The starting design was a nanobody modelled against a TetR/AcrR family transcriptional regulator from Bacteroidota, and it sat across a surface of helices and loops, gripping mainly with CDR2 and CDR3. Every complex described here was modelled, so both the structures and the binding outcomes are predictions rather than measurements.

Target sequence: MEDKEVKDKILAGSEALFMKYGIRSVSMDDIARHLSVSKKTLYQHFADKDELVTVMSQEHMKRDIKEYEQIERESENSIDELNKISVRLRCDMEEMNPSLLFDLQKFHPKAWALWQQHKSESIMSSIVRNLNQGISEGYFREDIHPEVLALSRLILIESAFDERIFPKDKFNLAQVQSQFFDHFVYGLCTDKGRKLYQKYKDHSDQPNKPIHKTTKHESIL

Starting nanobody sequence: QVQLVESGGGVVQAGGSLRLSCAASGSSFSTYSMAWYRQAPGNVRRLVAAIRRFGKPINYEDSVRGRFTISRDNAENTVSLQMNSLKPEDTAIYYCNVAGGPRNRYGGDRSWGQGTQVTVSS

The two are predicted to dock like this:
Amino acid sequence: MEDKEVKDKILAGSEALFMKYGIRSVSMDDIARHLSVSKKTLYQHFADKDELVTVMSQEHMKRDIKEYEQIERESENSIDELNKISVRLRCDMEEMNPSLLFDLQKFHPKAWALWQQHKSESIMSSIVRNLNQGISEGYFREDIHPEVLALSRLILIESAFDERIFPKDKFNLAQVQSQFFDHFVYGLCTDKGRKLYQKYKDHSDQPNKPIHKTTKHESIL
Amino acid sequence: QVQLVESGGGVVQAGGSLRLSCAASGSSFSTYSMAWYRQAPGNVRRLVAAIRRFGKPINYEDSVRGRFTISRDNAENTVSLQMNSLKPEDTAIYYCNVAGGPRNRYGGDRSWGQGTQVTVSS
């Protein structure tokens, strides 16, 4: 097996374990056992768990950028784009361990810095672009402040992962994120935009269109 | 802040053609949807056409549909408007800007260029 193939196998398998169980709960030994690779092989590709988490995070964010660009290309308008994003977010968050972001912040500062950069550069500009487009389409109100609302959106996305604010024994991550997403969208809309968003949501809540095609990757927007 | 320089206007007879160009400087041109606007004498500035950052047009004003084509070149930071079958009612100053931004009051101090005059004689 080519060195690149082995490295990609380790990254994909580790990501799946971290998404399900959290980063803190999964050791390098657990990864080696799960993938049926030796610890020697694992450490040949990654010096330690922090490097593995850092590289995995980089690759995850690259895939997220591509996938959100594809949603944008396929969308008919700014509302269609938001609805497609909401469906993907709901699907991805249903299986995700809510401790992931806290584990990055506390134990993996390099990966946390990558997340901060991704947030401030890629996610921020994508939200502001969608808002400006929707204003020109007549779906979003002309009196909104796109940068303020994009920043507030990002703050609420992160807060949903914070166990101190939303304990997992009381709150479901996917439900919290969905409530915040709808709150954001309905606050943006003109009457025309609100009606269109509701129409798209009604079609998406019918389970004839599952978002299963990229289930091995998490999306946060 | 984006600086916008419109060019390509002029005087043309009805039925003629012009190609407008907008050179943008500053960060983030390729991040945003862009638009052409026009303002006839005594009227408000209104949208003519808009284009997504990946090059798909969003909309055209009904009166220009089929006659005008918006395009963009993100490598050169330019937006163009090909205007065919020009009519006297197309006479206006033409401006480019971020799509939606100028109508938003918090985006709000209108960073308009000087525009480019198009005059269509009958």

Residues are numbered sequentially along each chain, not by an antibody scheme. In the binder's CDR2, Phe54 lay against the target's Glu69, Glu72 and Arg73. Arg53 formed a salt bridge with Glu72 while sitting near the like-charged Arg129, Arg52 hydrogen-bonded to the backbone of Ser75, and Ile58 rested on Gln133 and Glu137. Tyr32 of CDR1 covered the target's Val128 and Arg129. In CDR3, Arg103 paired with the target's Glu142, Asn104 touched Ile135 and bonded to the backbone of Glu142 and Ile144, and Tyr106 lay along Asp143 to His145.

Bearing the F54K substitution, the binder of the first step was predicted to bind less strongly than the start. The phenylalanine ring had lain across the target's Glu69, Glu72 and Arg73, and with lysine the complex could not be placed reliably. A positive charge might seem suited to the glutamates, but it apparently did not make up for the ring.

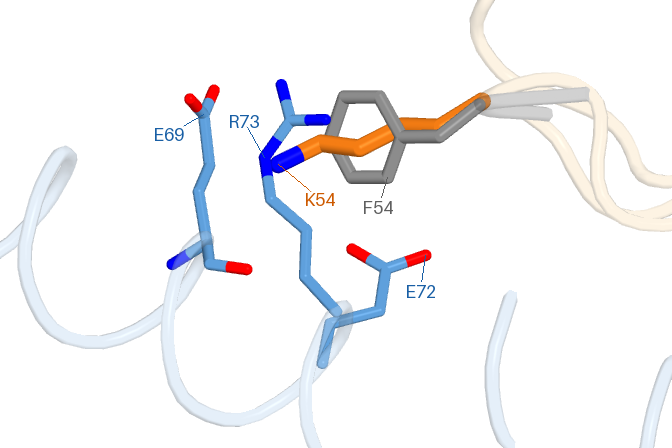
F54K laid onto the earlier pose, with the old side chain in gray, the new one in orange and the target's Glu69, Glu72 and Arg73 in blue. In every panel, a dashed line is a polar contact in that particular model; a bond that most other predictions lack is treated as absent in the text.

Applied to the starting design, F54V disfavored predicted binding. No dependable pose emerged. Valine is hydrophobic but short, and probably could not span the stretch of helix that the ring had covered.

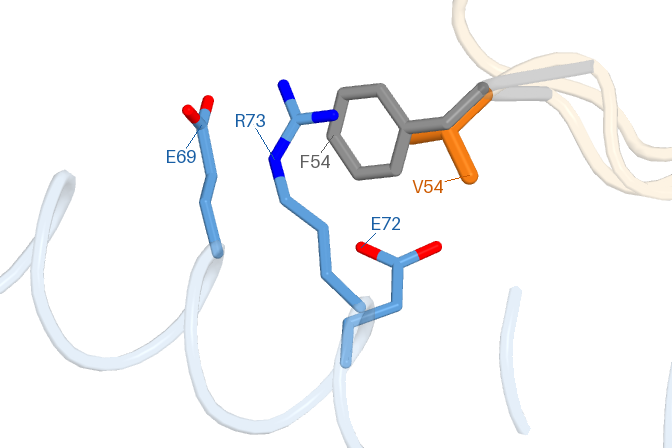
F54V laid onto the earlier pose, beside the target's Glu69, Glu72 and Arg73.

The next step was F54I, and relative to the start, computed binding deteriorated. The placement was again uncertain. Isoleucine offers more surface than valine but is branched rather than flat, which suggested that hydrophobicity alone was not enough here.

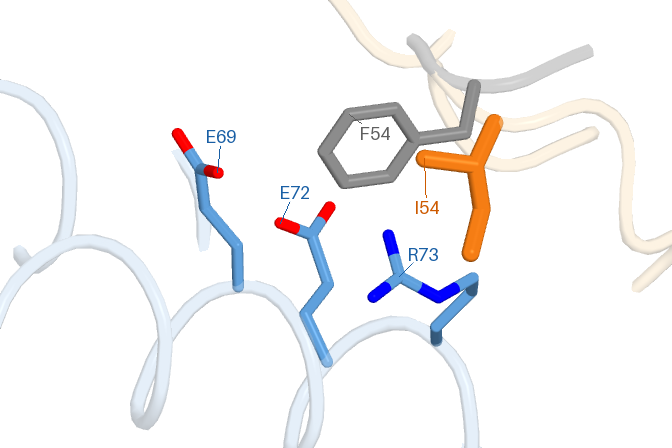
F54I with the target's Glu69, Glu72 and Arg73.

Together, T31L, A99N and G101A made predicted binding weaker. In CDR1, Thr31 had only grazed the target's Ser125 and Arg129; in CDR3, Ala99 had brushed Asn132, Gln133 and Ser136, and Gly101 had brushed Asn132. The variant gave no trustworthy pose, so the loss could not be traced to any one substitution.

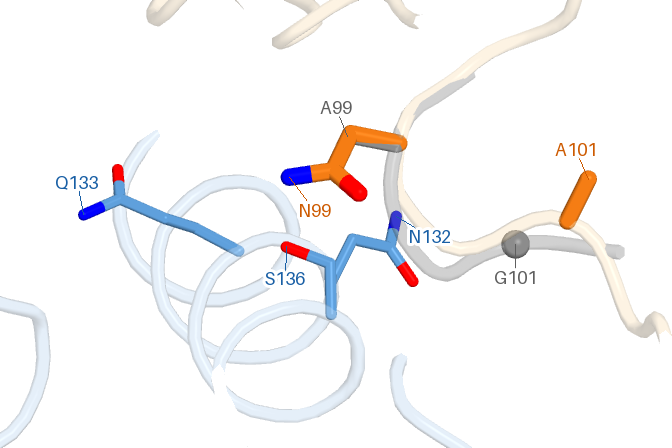
A99N and G101A laid onto the earlier pose, near the target's Asn132, Gln133 and Ser136.

Under F54R, modelled binding to the target was worse. The ring's contacts gave way to an unsettled complex. Arginine has a flat end group, but it is charged and flexible, and may have been a poor neighbor for the target's Arg73. The starting design remained the best so far.

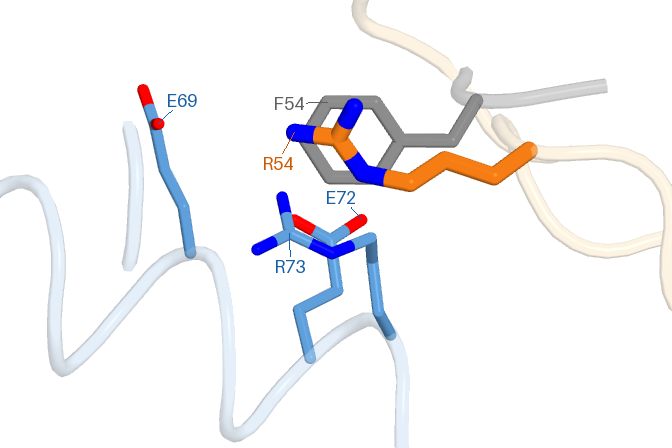
F54R with the target's Glu69, Glu72 and Arg73.

The following step evaluated R105Y in CDR3, and the result was a predicted tighter binder than the start. Arg105 had only just reached the target's Glu142, and the tyrosine was equally peripheral at His145. Elsewhere, the binder's Gly100 gained a backbone hydrogen bond to Ser136, while Arg103 lost its packing and salt bridge with Glu142, and Asn104 left Ile135. The loop seemed to have resettled, though these contacts did not clearly explain the gain. R105Y was carried forward.

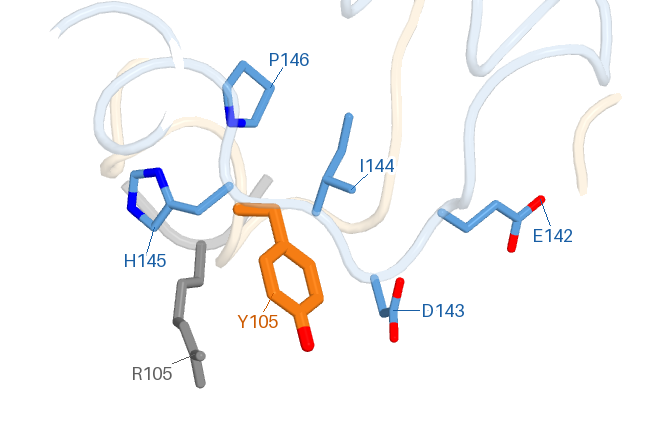
R105Y, with the old binder laid onto the new pose, beside the target's Glu142 to Pro146.

With A99L, G100R and N104S added, the binder was predicted to bind far more strongly than the best design so far. Where Ala99 had skimmed the target's Asn132 and Ser136, leucine sat firmly against Ser136. Arg100 gave up the glycine's backbone bond to Ser136 and leaned on Asn132, and neither asparagine nor serine at 104 held a steady contact. The binder's Gly101 also gained a backbone hydrogen bond to Asn132, and Arg52 gained a bond to the backbone of Glu76. Longer side chains plausibly filled space between CDR3 and the helix, but the credit belonged to the set, and all three were kept.

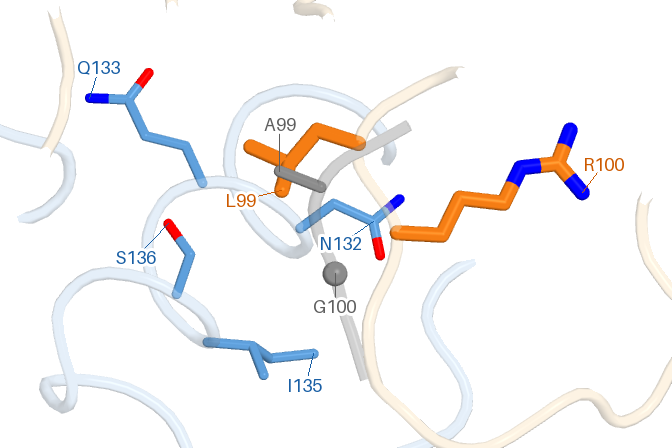
A99L and G100R with the target's Asn132, Gln133, Ile135 and Ser136.

Introduced into this new best design, F54E heavily disfavored predicted binding. No reliable pose was found. Besides removing the ring, the substitution would have put a negative charge beside the target's Glu69 and Glu72, and repulsion likely added to the lost packing.

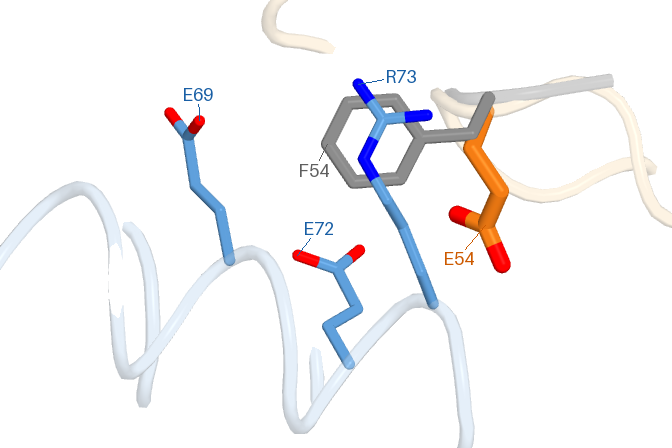
F54E laid onto the earlier pose, beside the target's Glu69, Glu72 and Arg73.

Next came M34S, R52N and F54K, and relative to the best design so far, computed binding declined. The binder adopted a different pose. Position 34 in CDR1 made no lasting contact before or after. Arg52 had bonded to the backbone of the target's Glu72, Ser75 and Glu76, whereas asparagine held only Glu76, and Lys54 exchanged the ring's broad contact for a hydrogen bond to the backbone of Arg73. Both CDR2 substitutions thinned the grip, although their separate costs could not be told apart.

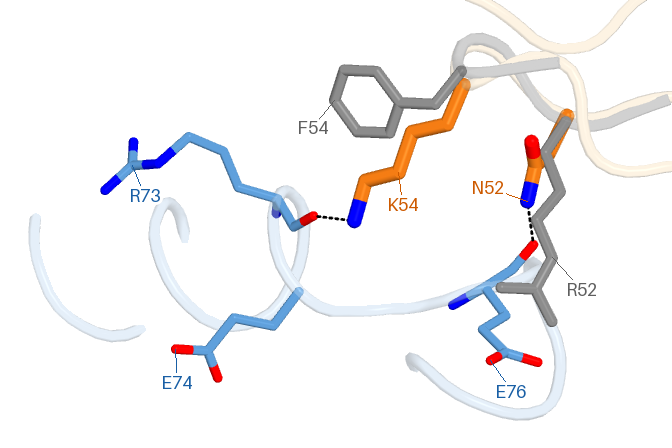
R52N and F54K, with the old binder laid onto the new pose, near the target's Arg73, Glu74 and Glu76.

The combination of R52N, R100G and Y105R made predicted binding essentially no different. Asn52 kept none of the arginine's backbone bonds, and Gly100 only brushed the target's Asn132, but Arg105 traded the tyrosine's contact with His145 for a salt bridge to Glu147. The binder's Leu99 moved from Ser136 to Gln133, and framework Leu47 came against Ser136. Gly101 lost its bond to Asn132, and Arg53 no longer sat near the target's Arg129. Gains and losses may have cancelled, and the variant was not kept.

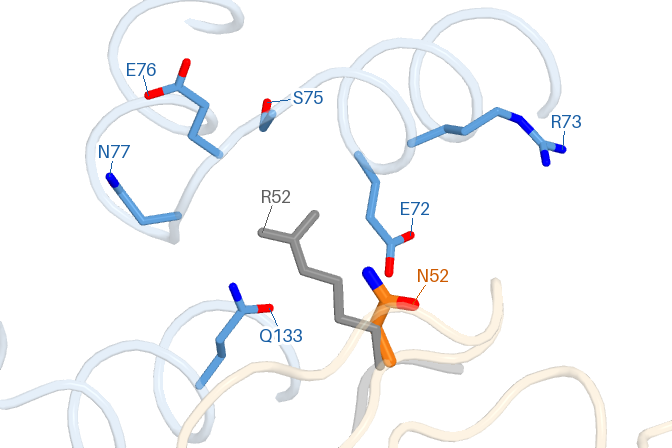
R52N with the target's Glu72, Arg73, Ser75, Glu76, Asn77 and Gln133.

Under I58P, binding was expected to be worse. Ile58 had rested on the target's Gln133 and Glu137, and proline kept no steady hold on either. The binder's Arg53 also lost a salt bridge to Glu69. New contacts from Ser33 and Arg52 to Gln133, and from Leu47 to Ser136, did not compensate. Proline has less reach and constrains the backbone, and either could have unsettled CDR2.

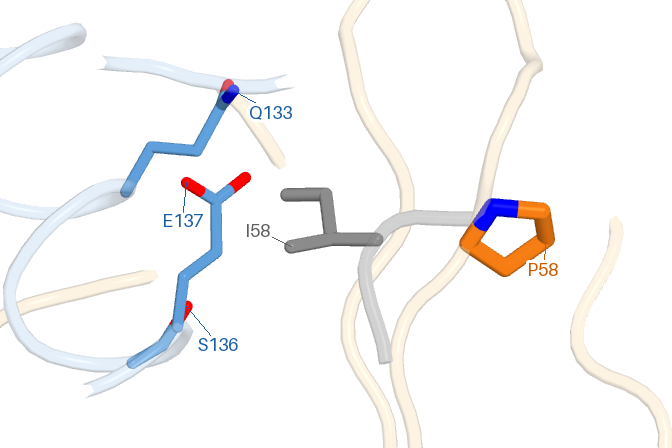
I58P with the target's Gln133, Ser136 and Glu137.

F54K was then evaluated alone on the best design so far, and the result was a far looser predicted binder. The ring's contacts with the target's Glu69, Glu72 and Arg73 were again replaced by an uncertain pose. The revised CDR3 evidently did not make Phe54 dispensable.

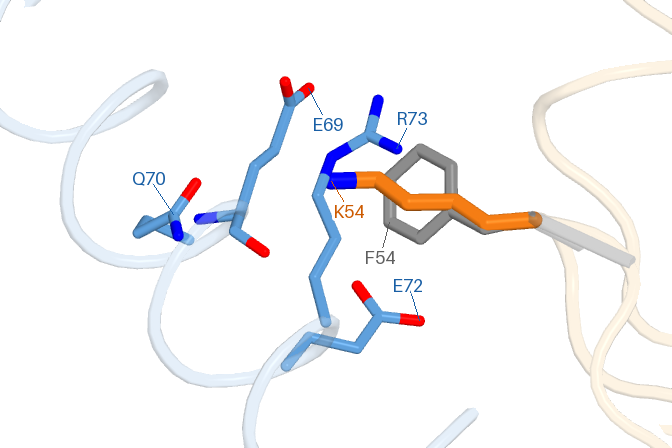
F54K laid onto the earlier pose, beside the target's Glu69, Gln70, Glu72 and Arg73.

Bearing Y105R alone, the binder was predicted to bind more strongly than the best design so far. The tyrosine had lain against the target's His145, while the arginine hydrogen-bonded through its own backbone to Glu147. The binder's Arg103 gained a bond to the backbone of Asp143 and a contact with Ile144, Leu47 settled on Ser136, and Pro102 left Glu142. This reversed an earlier favorable substitution, so the preference at 105 probably depended on the rest of CDR3, which had since changed. It also suggested that R52N and R100G, taken together, had offset this gain earlier. Y105R was carried forward.

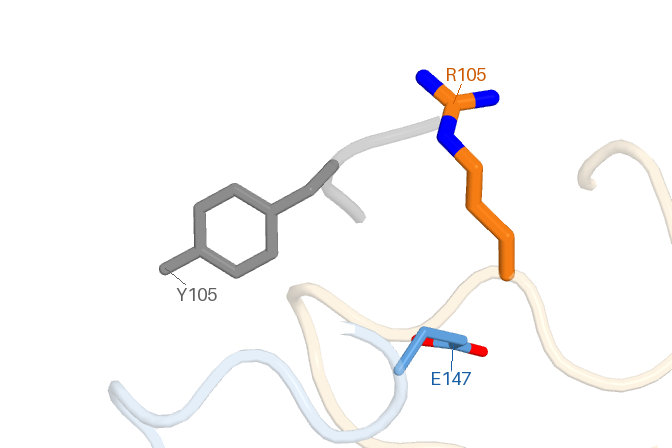
Y105R, with the old binder laid onto the new pose, beside the target's Glu147.

Applied to that design, R52A disfavored predicted binding. Alanine could not reach the backbone of the target's Glu72, Ser75 and Glu76, and merely grazed Gln133. The binder's Arg53 lost its salt bridge to Glu69, and Ile58 came away from Gln133 and Glu137, despite new packing of Arg53 against Glu72 and Arg129 and of Pro57 against Glu76. Arg52 thus appeared to help position the whole of CDR2.

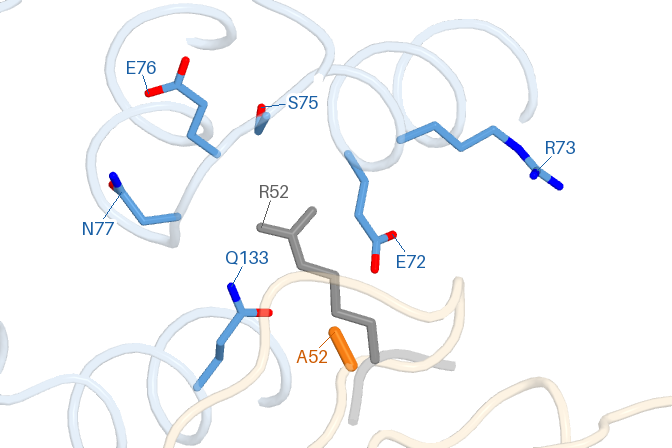
R52A with the target's Glu72, Arg73, Ser75, Glu76, Asn77 and Gln133.

The best design overall was the one obtained with Y105R alone. Since that restored the original arginine, it differed from the start only by A99L, G100R and N104S. It was predicted to bind far more strongly, with a confidently modelled interface.

Final nanobody sequence: QVQLVESGGGVVQAGGSLRLSCAASGSSFSTYSMAWYRQAPGNVRRLVAAIRRFGKPINYEDSVRGRFTISRDNAENTVSLQMNSLKPEDTAIYYCNVLRGPRSRYGGDRSWGQGTQVTVSS

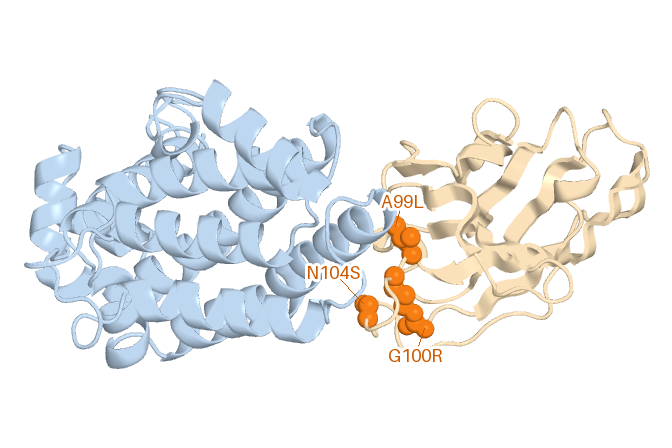
The final complex, with the target in pale blue, the binder in pale orange and the side chains that differ from the start as orange spheres.

For this target, the predictions favored an intact CDR2 above all. Position 54 wanted its phenylalanine ring across the target's Glu69, Glu72 and Arg73; other aromatics were not tried. Position 52 suited a long hydrogen-bond donor, arginine, reaching the backbone of Glu72, Ser75 and Glu76, and position 58 suited isoleucine against Gln133 and Glu137. Arg53 and Lys56, never varied, supplied positive charge for the target's Glu69, Glu72 and Glu76, and Asn59 bonded to the backbone of Ser136.

In CDR3, the predictions favored Leu99, Arg100 and Ser104 as a set, with arginine at 105 once they were present. In the final model, Leu99 joined Leu47 against the target's Ser136, and the small, polar Ser104 bonded to Asn132 and Glu147 while touching Pro146, though Arg100 was not among the main contacts. Arg103 lay along Asp143 to His145, and Tyr106 covered Val128 and Arg129. The binder's backbone mattered too, bonding to Asn132 from Gly101 and to Glu147 from Arg105 and Tyr106. The predictions argued against charged or branched aliphatic residues at 54, shortening Arg52, proline at 58, and assuming that a CDR3 substitution keeps its value after its neighbors change.